Engineer: The target is a DNA-packaging protein. All structures and binding outcomes discussed here are computer predictions, not measurements.
Target sequence: MTLEELKIRLKIPLEDTTQDEYLQVALDDAIDYVKEYCRQTFEEGLPPAVKQAVAKLIKAYQENSNIASMSMDGLSKSFFEGGTMNEVHRLLKPYRRVRFI
Starting antibody, heavy-chain and light-chain variable domains: VH: EVQLQESGPSLVKPSQTLSLTCSVTGDIITLSSISWIRKFPGNKLEYMGYIYYFGLIYYHPSLKSRISITRDTSKNQHYLQLSSVTTEDTATYYCANIRRGYWGEGTLVTVSA VL: DIVLTQSPATLSVTPGDSVSLSCRASQSVGTDLHWYQQKSHESPRLLIKYASTLMSGIPSRFSGSGSGTDFTLSINSVETEDFGMYFCQQSFDLPKTFGGGTKLEIK

Structure prediction before any mutation:
């Protein structure tokens, strides 16, 4: 998943590069999260549903983090107990591999 | 320039709470995702837990009853608390961004009566 | 937990030798295996990610290979700065785990 694809999904104009550094970091971290949650590397690229989950996670975090100077621990707990994380996990569950013991 | 630095007491008594701070300088957004790792005597490394950029937290199952990982992005600081420590918790403690390969210098914490 | 077994525990060599360090996983980790170097009085340094991808700034004498359960870190023509501890780490399954390490020391 590319930064351009993320910006399109977030409805950020491609010519607006003011947040590109932050978006790239958020994208990298969200991809790591979905790989760990799904227990696979997605060697052939992220499926569209997984890309949607990545975009939702980043969008929801950015909207909640616009509250100035808040502790991330408190904000993160409220964010992850809400419906957004349920939707993210619903999109990811079909791709979650069962590991052999 | 990106730097991580652990700070806190080097000596903790059994049954007390070990508290460490990881101070982050440089690219703060890149370092929002911080892992806590400890190295026991004898070079055994343990991945204690980590916090993602978006604030989700993972704890090692063996530690989950005693561990707390938090952060304050306004202060560029991450915090580790480990309660009810024993001498088996004596180790060098690191904070790190694993994906980017940045590690703190580490701090030795000794748990001794 | 996925156990990573590194061998040998200690490897004594002369500068200029070429060496291979082994890491074996208790179950398949695909290519989700990473290699670290830790020199005395330094923090761990990421050398290789995803079995074979050399990190920026790491000398080309380092290389990694393997997949599944058997992995190798190779150092072509060891230099004096390479002596220290080497650890493998898997990120395939939680908890993430480290190997016990291989000490590379001067003969």
């Amino acid at each position: 998943m590319t930064l351009e694809e993320l910006k399109i999904r977030l409805k950020i104009p491609l010519e607006d590069t003011t947040q590109d550094e932050y978006l790239q970091v958020a994208l990298d971290d969200a991809i790591d999260y979905v790989k760990e949650y799904c227990r696979q590397t997605f060697e052939e690229g992220l499926p569209p549903a997984v890309k949607q989950a990545v975009a939702k996670l980043i969008k929801a975090y950015q909207e909640n983090s616009n509250i100035a100077s808040m502790s991330m621990d408190g904000l993160s707990k409220s964010f992850f107990e809400g419906g957004t994380m349920n939707e993210v996990h619903r999109l990811l569950k079909p791709y979650r591999r069962v590991r052999f013991i | 320039e990106v730097q991580l630095q652990e700070s806190g007491p080097s000596l903790v008594k059994p049954s007390q709470t070990l508290s460490l701070t990881c101070s982050v300088t440089g690219d703060i957004i890149t370092l929002s995702s911080i892992s806590w790792i400890r190295k026991f005597p004898g070079n055994k490394l343990e991945y204690m837990g980590y916090i993602y950029y978006f604030g989700l937290i993972y704890y090692h199952p063996s530690l989950k009853s005693r561990i707390s990982i938090t952060r304050d992005t306004s202060k560029n600081q991450h915090y580790l608390q480990l309660s009810s420590v024993t001498t088996e918790d004596t180790a060098t403690y690191y904070c790190a961004n694993i994906r980017r390969g940045y590690w703190g210098e580490g701090t030795l914490v000794t748990v001794s009566a | 937990d996925i156990v990573l077994t590194q061998s040998p525990a200690t490897l004594s060599v002369t500068p200029g030798d070429s060496v291979s360090l082994s890491c074996r996983a208790s179950q398949s980790v695909g290519t989700d295996l990473h290699w670290y170097q830790q020199k005395s009085h330094e923090s761990p340094r990421l050398l290789i990610k995803y079995a074979s991808t050399l990190m920026s700034g790491i000398p080309s004498r380092f290389s990694g290979s393997g997949s599944g359960t058997d992995f190798t870190l190779s150092i072509n023509s060891v230099e004096t700065e390479d002596f220290g501890m080497y650890f493998c780490q898997q990120s395939f399954d939680l908890p993430k785990t480290f190997g016990g390490g291989t000490k590379l020391e001067i003969k």

Engineer: Counting straight along each chain, the first variant changes heavy-chain Ile29, in CDR-H1. What does the swap Ile29 to Met do?

Analyst: It ranks level with the reference, so the starting design stays. Heavy-chain Ile29 has no lasting contact with the target, whereas Met29 rests against target Glu21, Tyr22 and Val25. A flexible, nonpolar side chain can plausibly settle there, but the added contact brings no predicted gain.

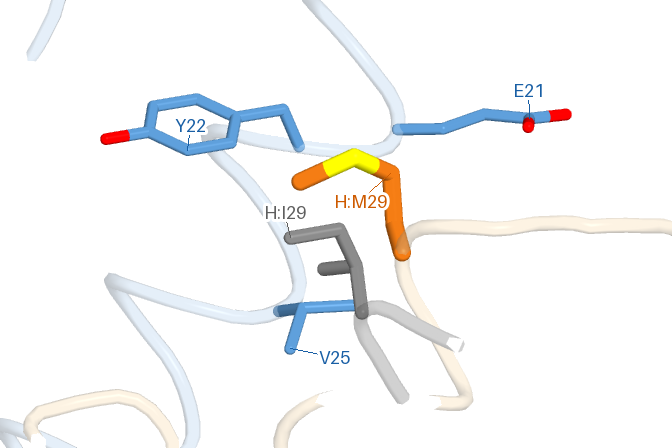
Heavy-chain Ile29 to Met, with the old side chain in gray, the new one in orange and target residues Glu21, Tyr22 and Val25 in blue. In every panel, a dashed line is a polar contact in that particular model; the text counts only contacts that most of the models share.

Engineer: Next is a pair: heavy-chain Asp27 to His in CDR-H1, with light-chain Gln27 to Asn in CDR-L1. How does it fare?

Analyst: The pair is predicted to be harmless, no better and no worse, and the reference is unchanged. Heavy-chain Asp27 sits near target Glu21, two negative charges side by side. His27 instead hydrogen-bonds to Glu21 and lies against it, probably because the repulsion is gone. Light-chain residue 27 makes no lasting contact before or after. The better-looking contact at Glu21 doesn't show up in the ranking.

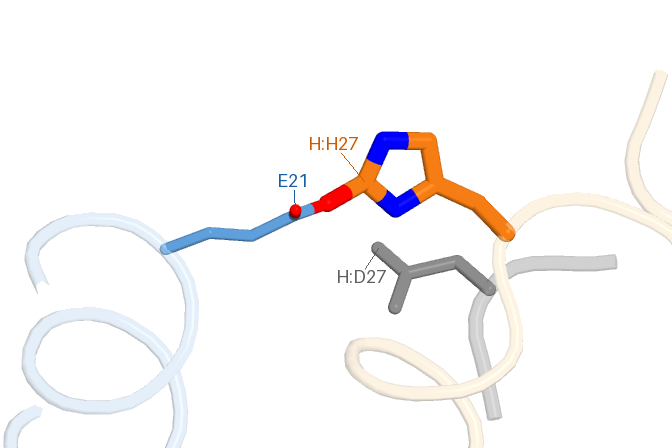
Heavy-chain Asp27 to His, shown with target Glu21.

Engineer: Now CDR-H2, with heavy-chain Phe54 to Arg. What happens?

Analyst: This variant ranks lower, and the reference keeps Phe54. That phenylalanine is buried among target Asp29, Ala30, Tyr33, Leu57 and Tyr61. With Arg54 the model can't settle on a reliable placement, so there are no new contacts to read. A likely reason is that a charged side chain is poorly suited to such largely nonpolar, aromatic surroundings.

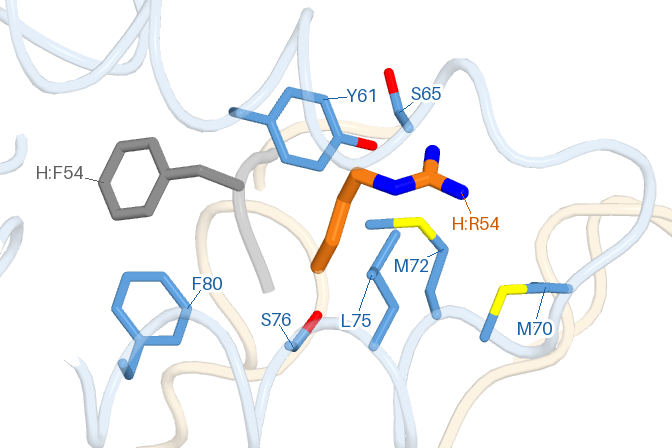
Heavy-chain Phe54 to Arg, laid onto the earlier design's pose, with target residues including Tyr61, Ser65, Met70, Leu75 and Phe80.

Engineer: Over to the light chain and CDR-L3: Phe92 to Leu?

Analyst: It comes out ahead in the prediction and becomes the new reference. Light-chain Phe92 only grazes target Arg39, while Leu92 lies snugly against both Arg39 and Gln40. The smaller side chain may simply fit this spot better.

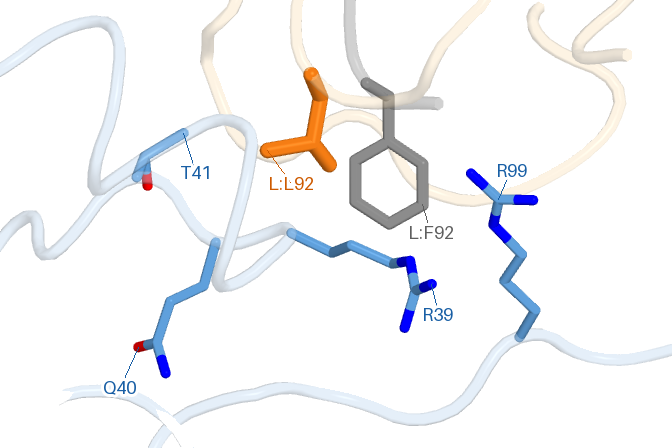
Light-chain Phe92 to Leu, shown with target Arg39, Gln40, Thr41 and Arg99.

Engineer: With light-chain Leu92 carried forward, take heavy-chain Ile57 to Tyr, in CDR-H2.

Analyst: No real change in rank, so the reference stands. Ile57 brushes target Ser76, and Tyr57 brushes target Asp73 instead. One marginal contact replaces another, which fits a position at the fringe of the interface.

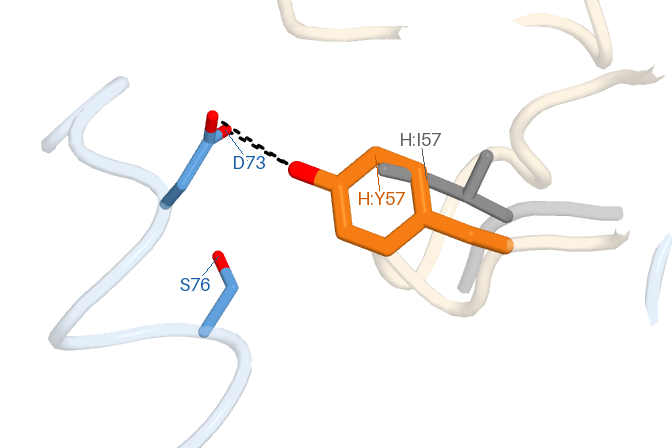
Heavy-chain Ile57 to Tyr, shown with target Asp73 and Ser76.

Engineer: What about heavy-chain Tyr53 to Phe, also in CDR-H2? It removes only a hydroxyl.

Analyst: The prediction calls it harmless, and Tyr53 stays in the reference. Tyr53 hydrogen-bonds to target Tyr22, touches Tyr22, Val25, Ala26, Asp29 and Tyr61, and makes a hydrogen bond to Asp29 through its own backbone. Phe53 loses both hydrogen bonds but still lies against Asp29, Ala30 and Tyr61. The aromatic ring, which both residues share, may matter more here than the hydroxyl.

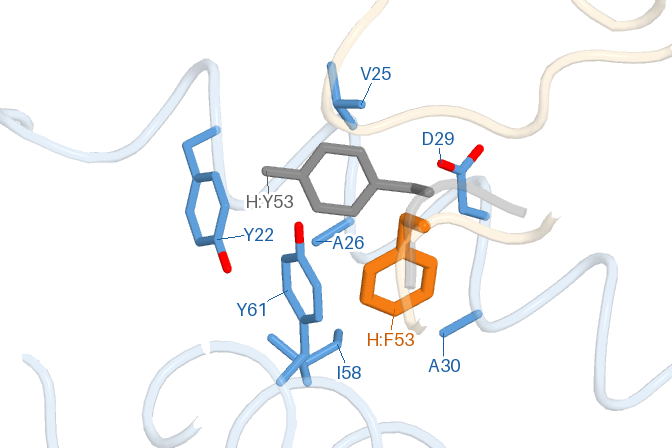
Heavy-chain Tyr53 to Phe, shown with target residues including Tyr22, Ala26, Asp29, Ala30 and Tyr61.

Engineer: And light-chain Leu94 to Lys, in CDR-L3?

Analyst: It ranks about the same, and the reference doesn't move. Leu94 just reaches target Arg99, and Lys94 has no lasting contact at all. Two positive charges would tend to avoid each other, but so little contact is at stake that the level result is unsurprising.

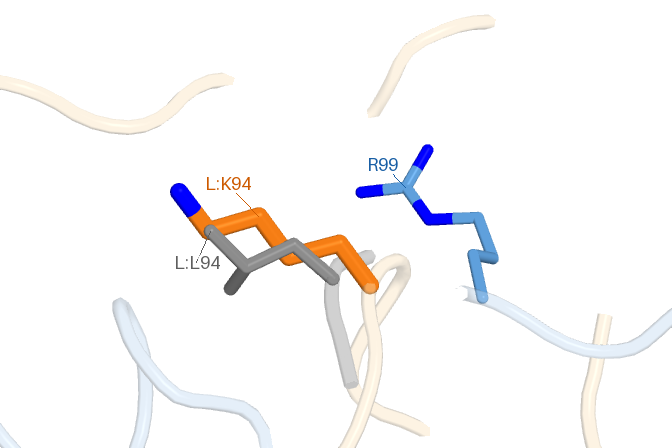
Light-chain Leu94 to Lys, shown with target Arg99.

Engineer: Another pair: heavy-chain Gly55 to Ser in CDR-H2, and light-chain Asp32 to Lys in CDR-L1.

Analyst: Together they are predicted to be harmful, and the reference is kept. Gly55 gives a backbone hydrogen bond to target Ser76, which Ser55 lacks. Light-chain Asp32 lightly touches target Thr41, and Lys32 rests on it more fully. The antibody also docks differently. With both swaps made at once, the contacts can't say which one is to blame.

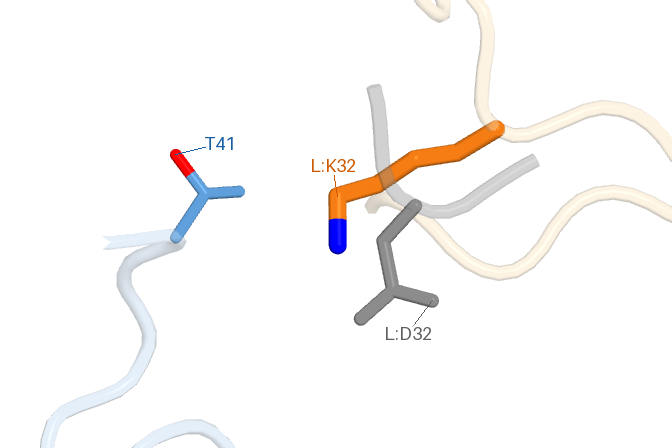
Light-chain Asp32 to Lys, from the variant that also carries heavy-chain Gly55 to Ser, shown with target Thr41.

Engineer: Heavy-chain Ser33 to Ala, in CDR-H1?

Analyst: Level with the reference, which remains in place. Ser33 makes slight contact with target Asp29, and Ala33 makes none, as expected when a polar group is removed. The docking moves a little, and heavy-chain Arg99 loses its salt bridge with target Asp29 and its contact with Asp28. Why those losses carry no predicted penalty isn't clear from the contacts.

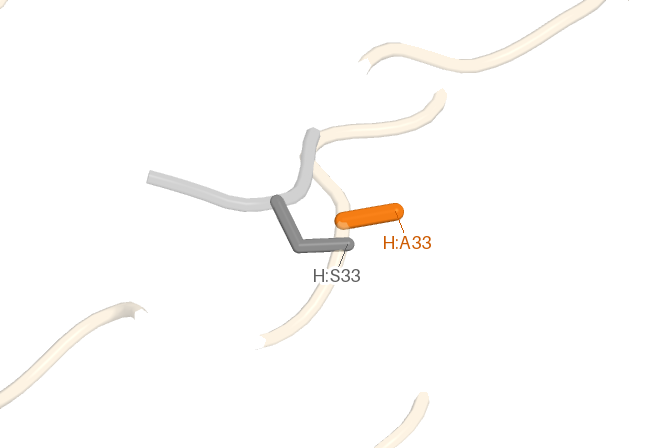
Heavy-chain Ser33 to Ala, with the old binder laid onto the new pose and no target residue close enough to be drawn.

Engineer: Back to heavy-chain position 54, in CDR-H2: Phe54 to Lys?

Analyst: It ranks far lower, and Phe54 stays. In the current reference that ring is surrounded by target Asp29, Ala30, Leu57, Ile58, Tyr61 and Phe79. As with Arg54, the model finds no placement it trusts for Lys54. Again, the probable problem is a positive charge where the surroundings are mostly nonpolar.

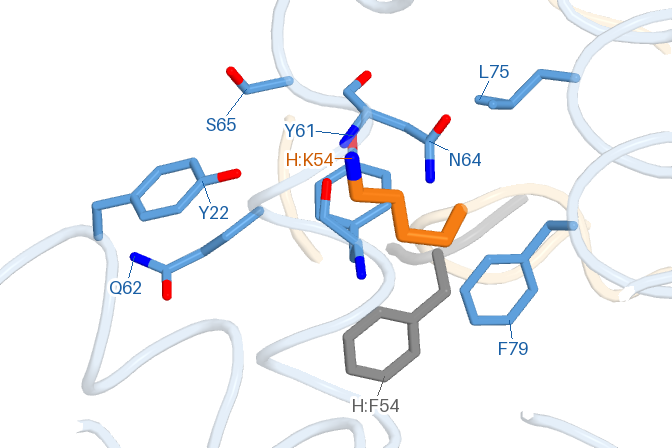
Heavy-chain Phe54 to Lys, laid onto the earlier design's pose, with target residues including Tyr22, Tyr61, Leu75 and Phe79.

Engineer: In CDR-L1, light-chain Thr31 to Leu?

Analyst: There is no meaningful difference in rank, and the reference is unchanged. Thr31 hydrogen-bonds to target Glu43 through both its side chain and its backbone. Leu31 can't offer a side-chain hydrogen bond, and it lies against Glu43 instead. The exchange of polar for nonpolar contact appears to be tolerated.

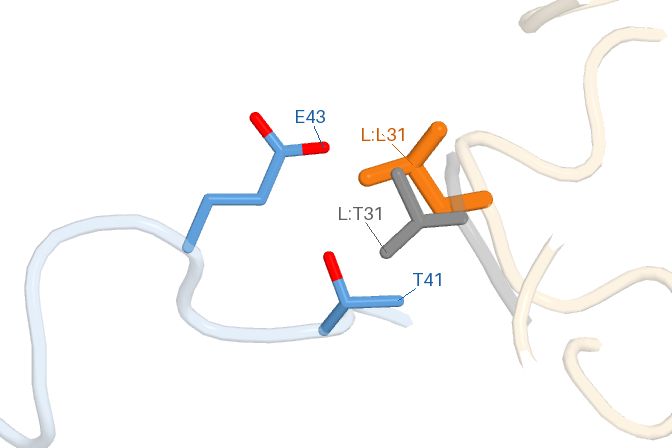
Light-chain Thr31 to Leu, shown with target Thr41 and Glu43.

Engineer: Light-chain Asp93 to Glu, in CDR-L3, keeps the charge and lengthens the side chain. Does that matter?

Analyst: Not in the ranking, which is a tie, so Asp93 is retained. Asp93 forms salt bridges with target Arg39 and Arg99. After a small shift in docking, Glu93 only skims Arg99. On contacts alone one might expect a loss, and they don't explain why none is predicted.

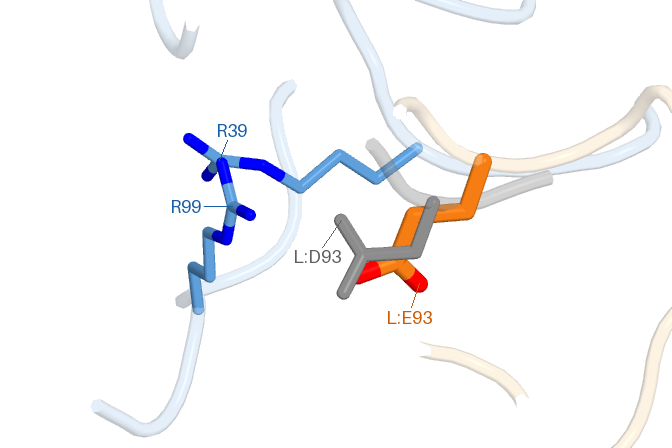
Light-chain Asp93 to Glu, shown with target Arg39 and Arg99.

Engineer: Heavy-chain Asp27 to Glu, in CDR-H1, also keeps its charge.

Analyst: It too is predicted to be harmless, without displacing the reference. Asp27 sits uncomfortably near target Glu21, while Glu27 has no lasting contact. The docking adjusts slightly, bringing heavy-chain Leu31 against target Tyr22 and Leu56 against Met85. Together with the His27 result, this suggests that position 27 has little influence on the ranking.

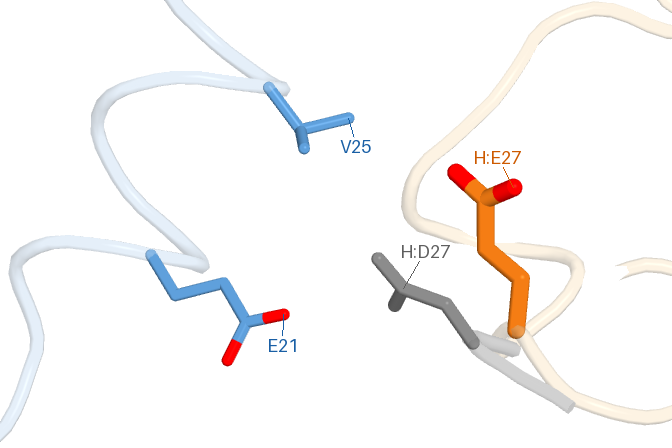
Heavy-chain Asp27 to Glu, shown with target Glu21 and Val25.

Engineer: Heavy-chain Gly55 to Asp, in CDR-H2, this time on its own?

Analyst: It draws level, and Gly55 remains. The backbone hydrogen bond from Gly55 to target Ser76 disappears, and Asp55 ends up near target Glu81, a pairing of like charges. The docking shifts: heavy-chain Tyr53 loses its contacts with target Ala26 and Asp29, while Leu31 gains Leu57 and Tyr61, and Tyr50 settles against Glu36. Those gains may offset the losses.

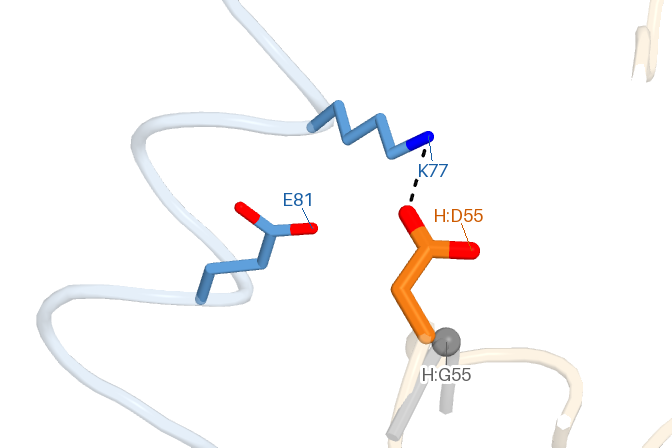
Heavy-chain Gly55 to Asp, with the old binder laid onto the new pose, shown with target Lys77 and Glu81.

Engineer: Light-chain Gly30 to Glu, in CDR-L1?

Analyst: This variant ranks higher and becomes the reference. Gly30 merely skirts target Thr41 and Glu43. Glu30 lies against target Gln40, hydrogen-bonds to both the side chain and the backbone of Thr41, and forms a salt bridge with Arg97. A negative, polar side chain plausibly suits this polar stretch with an arginine nearby.

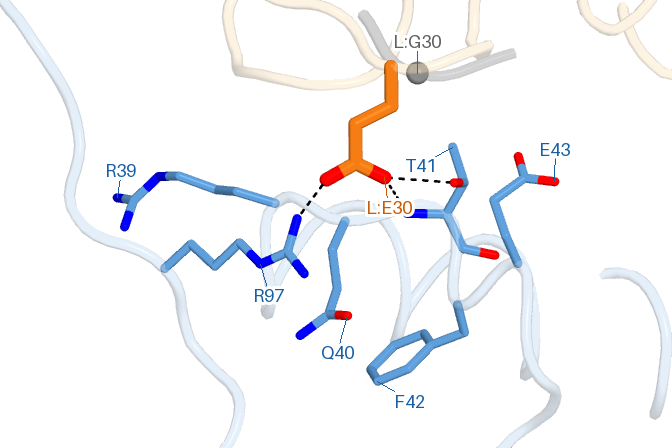
Light-chain Gly30 to Glu, shown with target residues including Arg39, Gln40, Thr41, Glu43 and Arg97.

Engineer: With light-chain Glu30 and Leu92 both in the reference, what does Leu92 to Tyr do in CDR-L3?

Analyst: It comes out far behind in the prediction, so Leu92 stays. Leu92 touches target Arg39 and Gln40, and Tyr92 keeps only Arg39. Elsewhere, heavy-chain Tyr53 gains a backbone hydrogen bond to target Tyr61, and heavy-chain Arg99 gains contact with Asp32. A bulky aromatic may fit poorly here, in line with Phe92 ranking below Leu92, but the contacts don't account for so large a drop.

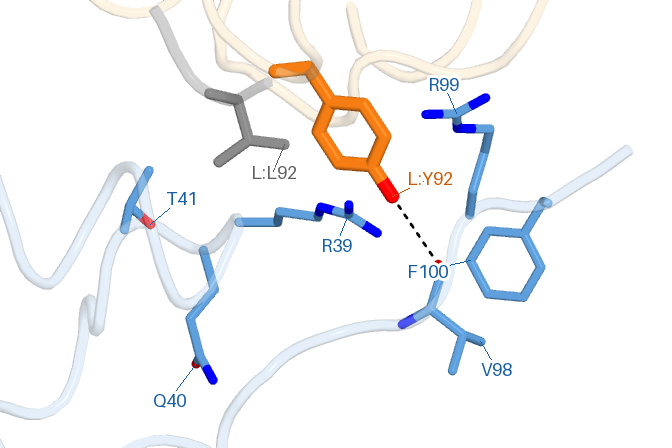
Light-chain Leu92 to Tyr, shown with target residues including Arg39, Gln40, Thr41 and Arg99.

Engineer: Heavy-chain Phe54 to Tyr, in CDR-H2, keeps the ring but adds a hydroxyl.

Analyst: It holds level, and the reference keeps Phe54. Phe54 contacts target Asp29, Ala30, Tyr33, Leu57, Tyr61 and Phe80; Tyr54 contacts Tyr33, Leu57, Phe80 and Met85. The docking moves, costing heavy-chain Tyr53 its hold on Ala26 and Asp29, while Leu31 gains Ala26 and Tyr61, and Ser32 gains Asp29. Unlike Arg or Lys, Tyr keeps an uncharged aromatic ring among these nonpolar neighbours, which probably explains why it is tolerated.

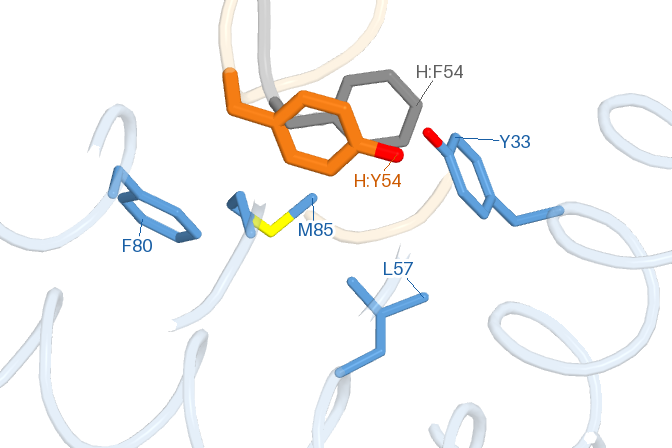
Heavy-chain Phe54 to Tyr, with the old binder laid onto the new pose, shown with target Tyr33, Leu57, Phe80 and Met85.

Engineer: One more pair in CDR-H2: heavy-chain Tyr52 to Arg with Leu56 to Tyr?

Analyst: The pair is predicted to be helpful and is carried forward. Tyr52 hydrogen-bonds to target Glu36 and touches Asp32 and Tyr33. Arg52 keeps those two neighbours and forms salt bridges with Asp29, Asp32 and Glu36, as a positive charge among acidic residues plausibly would. Leu56 and Tyr56 both lie against target Tyr33, Phe80 and Met85. Heavy-chain Tyr50 gains contact with Glu36, while Arg99 loses its salt bridge with Asp29. The new contacts point towards Arg52, but the two swaps are never separated, so the credit stays shared.

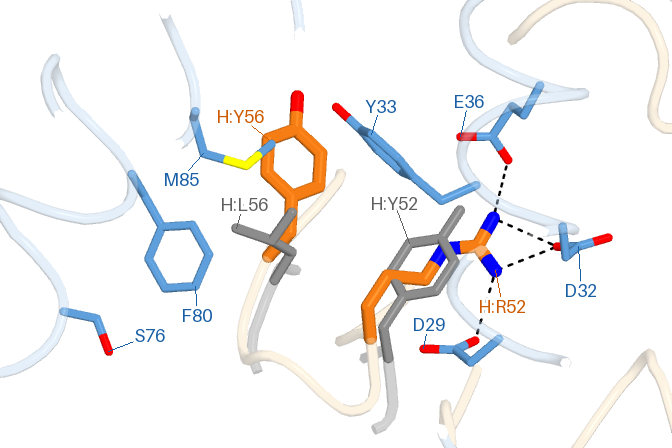
Heavy-chain Tyr52 to Arg and Leu56 to Tyr, shown with target residues including Asp29, Asp32, Tyr33, Glu36, Phe80 and Met85.

Engineer: Where does that leave the best design overall?

Analyst: It is this latest reference, with light-chain Leu92 and Glu30 and heavy-chain Arg52 and Tyr56. It is predicted to rank far above the starting antibody.
Final heavy-chain and light-chain sequences: VH: EVQLQESGPSLVKPSQTLSLTCSVTGDIITLSSISWIRKFPGNKLEYMGYIRYFGYIYYHPSLKSRISITRDTSKNQHYLQLSSVTTEDTATYYCANIRRGYWGEGTLVTVSA VL: DIVLTQSPATLSVTPGDSVSLSCRASQSVETDLHWYQQKSHESPRLLIKYASTLMSGIPSRFSGSGSGTDFTLSINSVETEDFGMYFCQQSLDLPKTFGGGTKLEIK

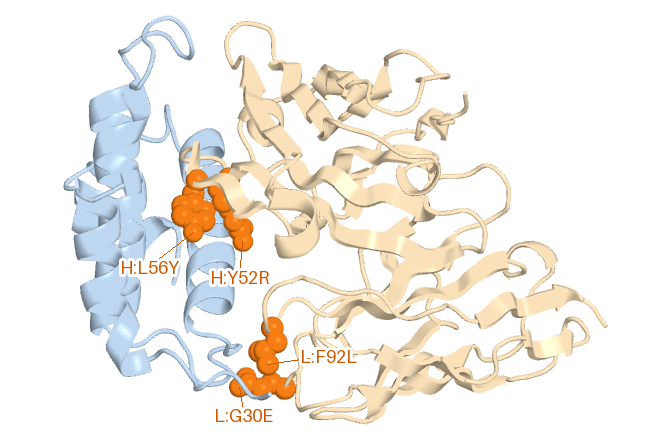
The whole final complex, with the target in pale blue, the binder in pale orange and the side chains that differ from the start as orange spheres.

Engineer: So what does this target want from a binder?

Analyst: The predictions favor matching three kinds of surface. First, the nonpolar patch around target Tyr33, Leu57, Tyr61 and Phe80 wants an uncharged aromatic at heavy-chain position 54. Phe and Tyr rank alike there, while Arg and Lys are both predicted to be harmful. Heavy-chain Tyr53 lies alongside, and Phe does as well in its place.

Second, the acidic helix residues Asp28, Asp29, Asp32 and Glu36 favor positive charge. Heavy-chain Arg52 fits that pattern, though its benefit is shared with Tyr56. Heavy-chain Arg100 and light-chain Lys96 also form salt bridges here, with Asp28 and Glu36, but neither is varied, so their importance is an inference.

Third, the target loop around Arg39, Gln40 and Thr41 favors a compact nonpolar residue at light-chain position 92, where Leu ranks above both Phe and Tyr. It also favors Glu over Gly at light-chain position 30. Light-chain Asp93 pairs with Arg39 and Arg99, yet Glu ranks level there despite weaker contacts.

The things to avoid are a positive charge at heavy-chain 54, a bulky aromatic at light-chain 92, and the combination of heavy-chain Ser55 with light-chain Lys32, whose separate effects are unknown. Heavy-chain positions 27, 29, 33 and 57 and light-chain positions 31 and 94 tolerate the swaps tried, so they look like less promising places to seek large predicted gains. More contacts alone don't guarantee a better rank: heavy-chain Met29 gains several and stays level.